Student: The target is Small redox-active disulfide protein 2, from Flavobacteriales: MKIIKVLGTGCPSCVSAEKAVVNIVDELNIEAKIVKVTDIEEIMIYDVMRTPAIVIDGKVVLAGKIPSKEDLLPFLVDNFANNACCSDENYESSCCSTDENQSCC

The starting minibinder is: SRMMWRRDLRYNRRLLRRFRGVLPKQREIIAEYERRGREQGGMSGAEDQAYEEFVAFHALIQQLEQRVIREIARLERLLAQ

Computed backbone of the complex, before any changes:
Amino acid sequence: MKIIKVLGTGCPSCVSAEKAVVNIVDELNIEAKIVKVTDIEEIMIYDVMRTPAIVIDGKVVLAGKIPSKEDLLPFLVDNFANNACCSDENYESSCCSTDENQSCC
Amino acid sequence: SRMMWRRDLRYNRRLLRRFRGVLPKQREIIAEYERRGREQGGMSGAEDQAYEEFVAFHALIQQLEQRVIREIARLERLLAQ
Repeated sequence: MKIIKVLGTGCPSCVSAEKAVVNIVDELNIEAKIVKVTDIEEIMIYDVMRTPAIVIDGKVVLAGKIPSKEDLLPFLVDNFANNACCSDENYESSCCSTDENQSCC
Repeated sequence: SRMMWRRDLRYNRRLLRRFRGVLPKQREIIAEYERRGREQGGMSGAEDQAYEEFVAFHALIQQLEQRVIREIARLERLLAQ
């Protein structure tokens, strides 16, 4: 089961992003829990500069726009083309998290 | 208790580092929005809404930064007793 967090303070774009996530998950028939995060202290754990932002399994997958199915699909399907999760360095996703809520990788 | 105060101090210090990492980048983005608006004689309706939402988010983070700074000072005073 995927955990999808929609980070937002309730702005019009944040509402639209939440609806888009619900629709995409429903369309793809994926078992997921959608969590709306409105507490700015919790939002800032992810170091996002913009809202709305989408977090899938602890990783920020996009920020500052309303998601499309294409934007989220690589992160919703476990065997979809694997992206590095921790960093943009040349290493694969082998980095170790040292902090509880830091978006690693 | 002193253990709880130390835990809270670590938490707040982490938040402050996050705010200080984000706020300068947000200020650069705001300045770029405002520069483009001056050069183009204004913003479109969609750009204006995006700008307003961004500025509001930036302001909330600034308010939280100030609250966190005060909480750190309070916790440091308690631990110094």

All structures and binding outcomes discussed here are computed predictions, and none comes from an experiment.

What happens when the binder takes R18Y in its first helix and F54Y in its second?

Tutor: The pair is predicted to diminish binding greatly. In the starting binder, R18 forms a salt bridge with target D47, lies against target I45 and hydrogen-bonds to its backbone, while F54 rests against target R50. The variant cannot be placed reliably, so its contacts are unknown. Losing the charge pair is a plausible cost, though either replacement could be responsible.

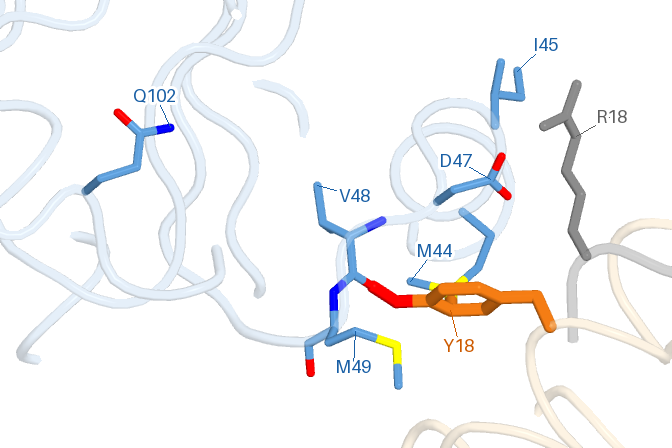
R18Y is shown near target M44, I45 and D47, with the old side chain gray, the new one orange and target residues blue. Throughout, dashed lines are the polar contacts of just the one model drawn; some don't hold up in repeat predictions, and the text doesn't count them.

Student: What about F57W, in the second helix?

Tutor: Predicted affinity is much lower. Binder F57 sits among target T9, I43, M49, R50 and T51. No dependable binding arrangement emerges with tryptophan, and one inference is that its larger double ring does not fit a site that accommodates phenylalanine.

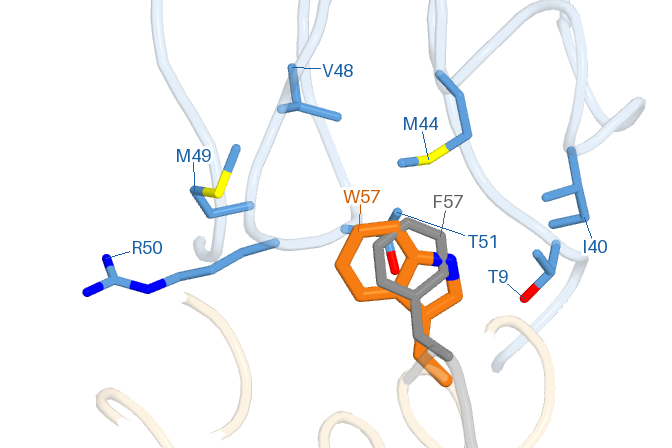
F57W is shown among target T9, M49, R50 and T51.

Student: How does Y11F with E53H fare?

Tutor: That variant is a far poorer predicted binder. Binder Y11 hydrogen-bonds to target E41, and binder E53 touches target C11 and hydrogen-bonds to target S13. Phenylalanine lacks the hydroxyl for the first bond, and histidine may not reproduce the second. The modelled complex is too uncertain to check either idea.

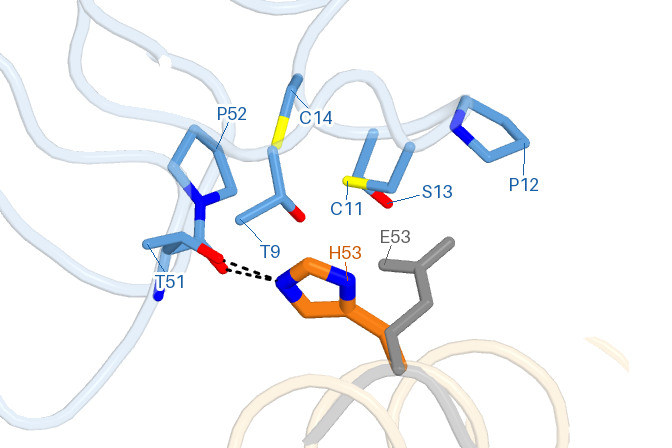
E53H is shown beside target C11, P12 and S13.

Student: And E53Q together with I61M, both in the second helix?

Tutor: This is expected to be a weaker binder, so the starting design remains the parent sequence. Binder I61 lies against target M44, and methionine would put a more flexible chain there. Glutamine keeps the length of binder E53 but removes its charge near target S13. Without a trustworthy structure for the variant, neither effect is established.

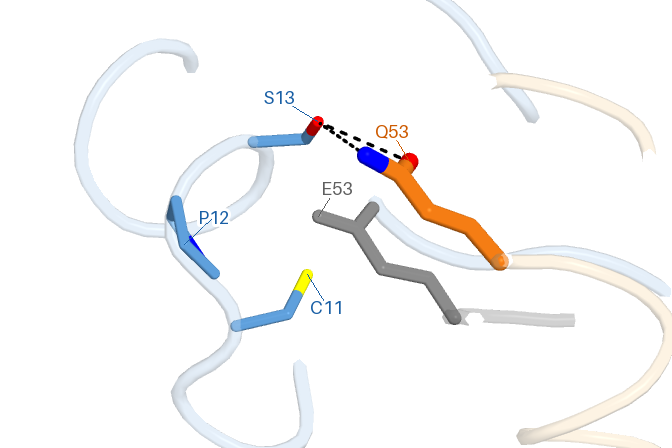
E53Q is shown with target C11, P12 and S13.

Student: What do L15H and F19Y do in the first helix?

Tutor: Together they are predicted to boost binding, and both enter the parent sequence. Binder L15 touches target E41, whereas H15 has no lasting partner. Y19 keeps the contact that F19 makes with target M44. Nearby, binder R18 gains contact with M44 and a hydrogen bond to its backbone, which may outweigh losses such as the bond between binder Y11 and target E41.

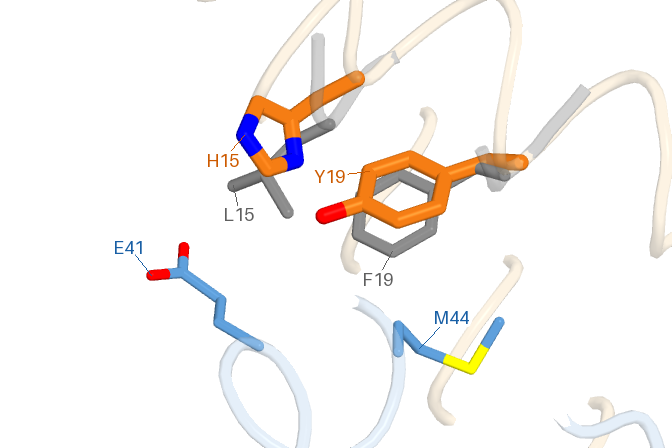
L15H and F19Y are shown with target E41 and M44.

Student: From that parent sequence, what follows from R18F and E53Y?

Tutor: Predicted affinity is far lower. Binder R18 pairs with target D47 and bonds to the backbone of target M44, while binder E53 bonds to both the side chain and backbone of target S13. The variant has no reliable placement. Aromatic rings probably substitute poorly for these charged groups, but their separate costs are unknown.

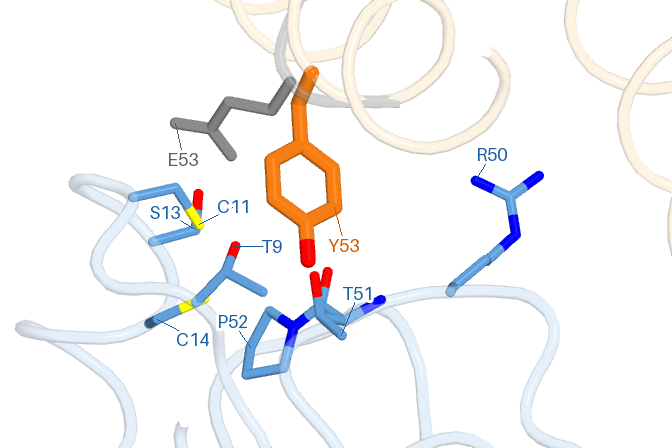
E53Y is shown near target C11, S13 and R50, with the variant superimposed on the parent's pose.

Student: What if Y19F alone restores the phenylalanine?

Tutor: It is predicted to diminish binding sharply. Either ring touches target M44, but binder R18 loses its hydrogen bond to the M44 backbone. This suggests that, with histidine at binder position 15, the tyrosine hydroxyl helps organize this part of the interface, perhaps indirectly.

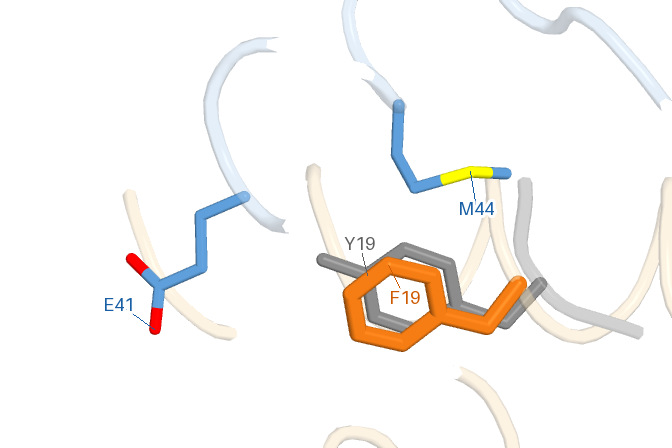
Y19F is shown next to target E41 and M44.

Student: How about I29Y, further along the first helix?

Tutor: The variant is a better predicted binder and becomes the parent sequence. Binder I29 rests against target R50, yet the tyrosine only grazes it, so direct contact does not explain the gain. Elsewhere, binder F54 picks up target M49 and binder F57 picks up target V48, so the benefit may lie in how the second helix settles.

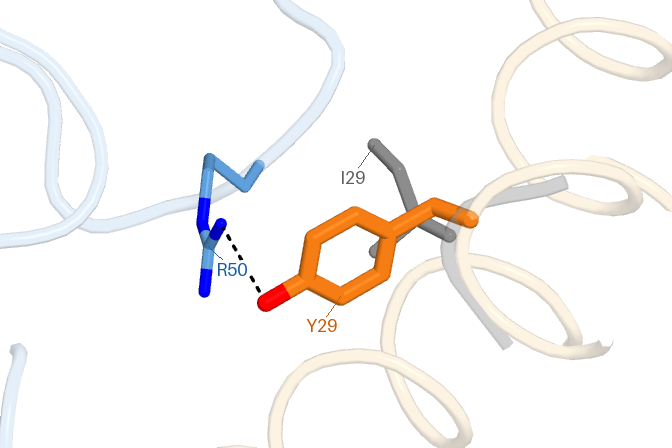
I29Y is shown beside target R50.

Student: What does F54D do?

Tutor: Predicted affinity is about the same, and the parent sequence keeps F54. The phenylalanine lies against target M49 and R50. Aspartate gives up M49 but stays against R50 and forms a salt bridge with it. Binder Y29 also reaches target M49, and binder Q49 hydrogen-bonds to target S13. These gains appear to offset the missing ring.

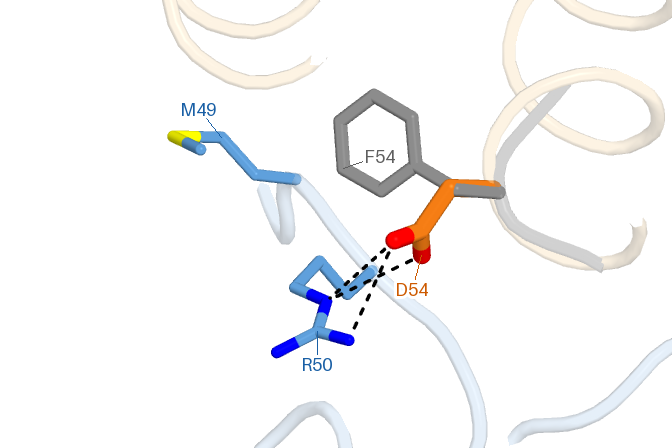
F54D is shown with target M49 and R50.

Student: And Q26V combined with Y29D?

Tutor: A much weaker binder is expected. Binder Q26 hydrogen-bonds to the backbone of target M49, which a valine side chain cannot do. Aspartate removes the ring at binder position 29, which lightly brushes target R50. The variant's position on the target is uncertain, and either replacement or both may account for the loss.

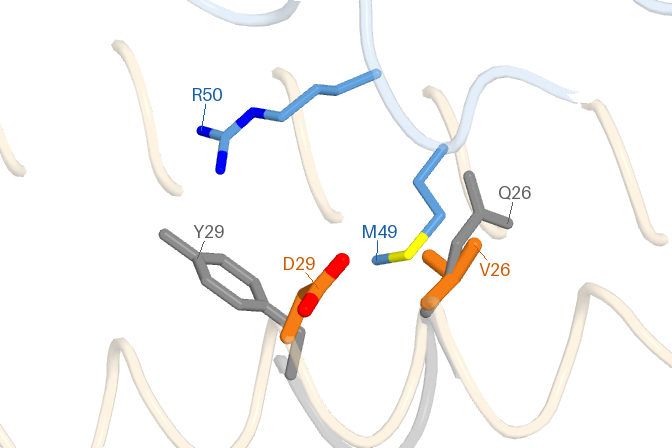
Q26V and Y29D are shown near target M49 and R50, with the variant overlaid on the parent's pose.

Student: How does F54S compare with the parent sequence?

Tutor: It is a poorer predicted binder. Serine loses the contact with target M49 and hardly reaches target R50. New contacts elsewhere, including binder F57 with target T9 and binder I61 with target I40, do not make up the difference. Taken with F54D, this suggests that position 54 needs to engage R50 through either a broad surface or a negative charge, and serine offers neither.

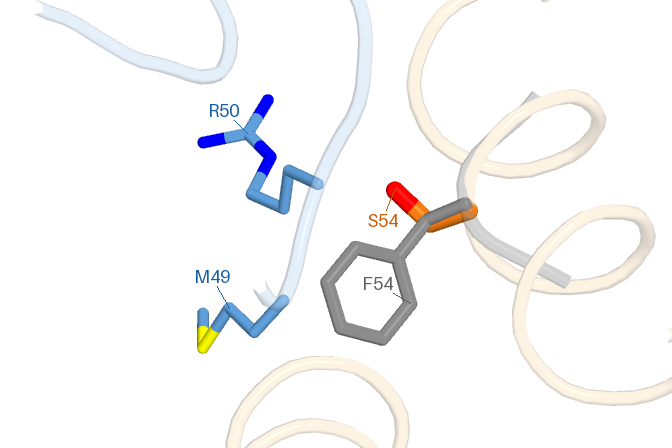
F54S is shown beside target M49 and R50.

Student: What about Y19F paired with R67Q?

Tutor: The pair is predicted to diminish binding substantially. Binder F19 still touches target M44, but the salt bridge from binder R67 to target E41 disappears, and glutamine finds no consistent partner. Binder K25 also loses target M49. Since Y19F alone is costly in a similar background, the drop cannot be assigned to the salt bridge.

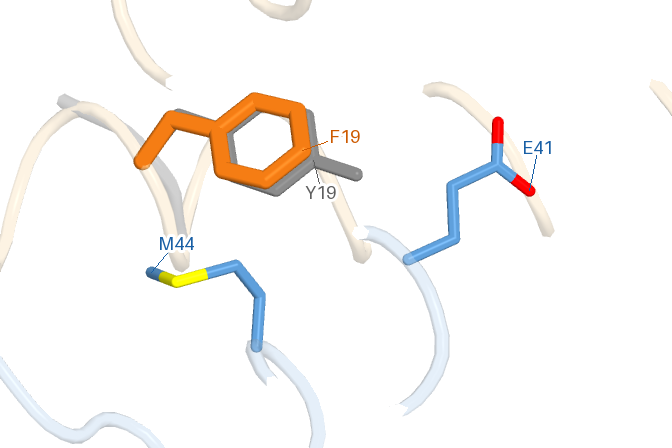
Y19F is shown with target E41 and M44.

Student: What comes of H15M and Y19I?

Tutor: Predicted affinity is higher, and both replacements join the parent sequence. Where binder H15 has no stable contact, M15 lies against target E41 and M44, while I19 only skims the M44 that Y19 rests on. Binder Y11 regains its hydrogen bond to E41, and binder L64 reaches M44, although binder R18 and F57 shed some contacts. The flexible, nonpolar methionine may take over the job of covering M44 from position 19, but neither replacement is examined alone.

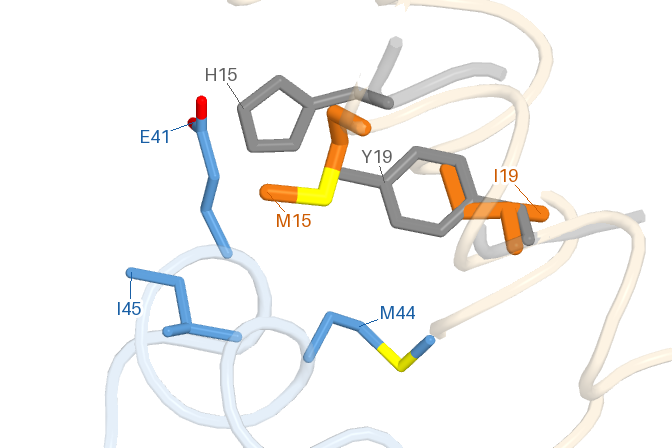
H15M and Y19I are shown near target E41, M44 and I45.

Student: What is the effect of E53D?

Tutor: The variant is expected to be a weaker binder. Aspartate still touches target C11 and hydrogen-bonds to target S13, but it lacks glutamate's bond to the S13 backbone. Binder L64 also loses target M44. Because the charge is unchanged, the shorter reach is a likely cause.

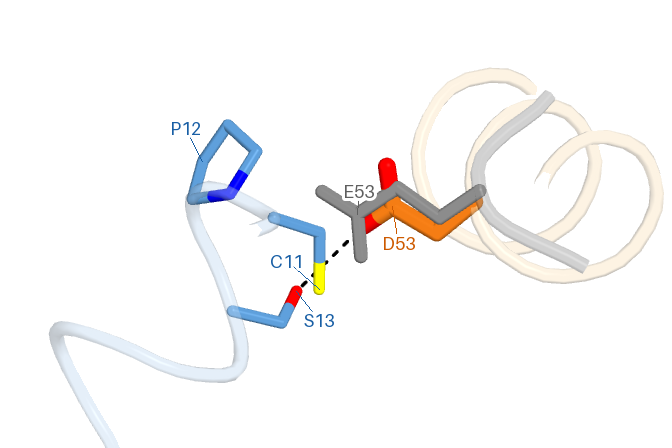
E53D is shown next to target C11, P12 and S13.

Student: And F54D with I61N?

Tutor: Predicted binding is essentially unchanged, and neither replacement is carried forward. Binder D54 trades the ring's contacts with target M49 and R50 for a salt bridge to R50, and binder Y29 gains a hydrogen bond to that arginine. Binder N61 touches target I40 and M44 just as isoleucine does, so a polar side chain of similar size seems tolerable, at least in this pairing.

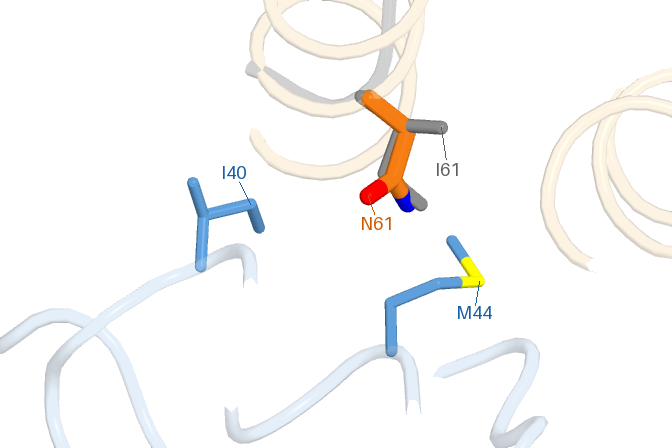
I61N is shown with target I40 and M44.

Student: What happens with Y29I, which restores the starting residue?

Tutor: Predicted affinity is lower, so Y29 stays. Both side chains make only marginal contact with target M49 and R50, but with isoleucine, binder F54 loses M49. That mirrors the effect of I29Y and supports the inference that tyrosine acts through its neighbours.

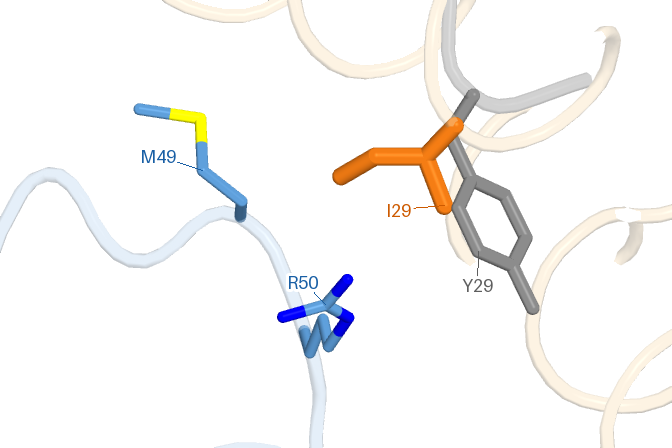
Y29I is shown beside target M49 and R50.

Student: Which variant ranks highest overall?

Tutor: The one that differs from the start by L15M, F19I and I29Y. It is a far better predicted binder than the starting design, and its interface is modelled with confidence. Its sequence is: SRMMWRRDLRYNRRMLRRIRGVLPKQREYIAEYERRGREQGGMSGAEDQAYEEFVAFHALIQQLEQRVIREIARLERLLAQ

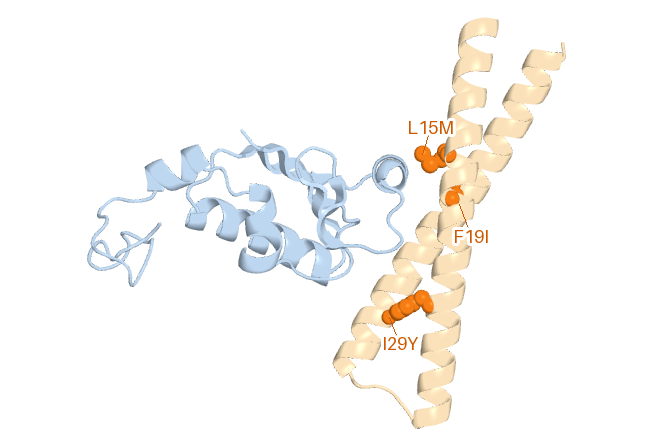
The whole final complex is shown with the target pale blue, the binder pale orange and the side chains that differ from the start as orange spheres.

Student: What does this target want from a binder?

Tutor: The predictions favor a largely nonpolar face over target I40, I43, M44 and M49. The binder supplies it with M15 and V22 on the first helix and F57, L60, I61 and L64 on the second. Binder positions 15 and 19 are best considered together, with methionine and isoleucine the preferred pairing among those compared. Tyrosine is favored over isoleucine at 29 despite little direct contact.

Around that face, the predictions favor polar side chains with enough reach: binder R18 for target D47 and the nearby backbone, binder E53 for target S13, and binder Q26 for the backbone of target M49. The evidence for R18 and Q26 comes only from paired replacements. Binder position 54 can meet target R50 with either phenylalanine or aspartate.

They disfavor tryptophan at binder position 57, serine at 54, the shorter aspartate at 53, phenylalanine at 19 alongside histidine at 15, and combinations that strip away the polar groups of R18, Q26 or E53.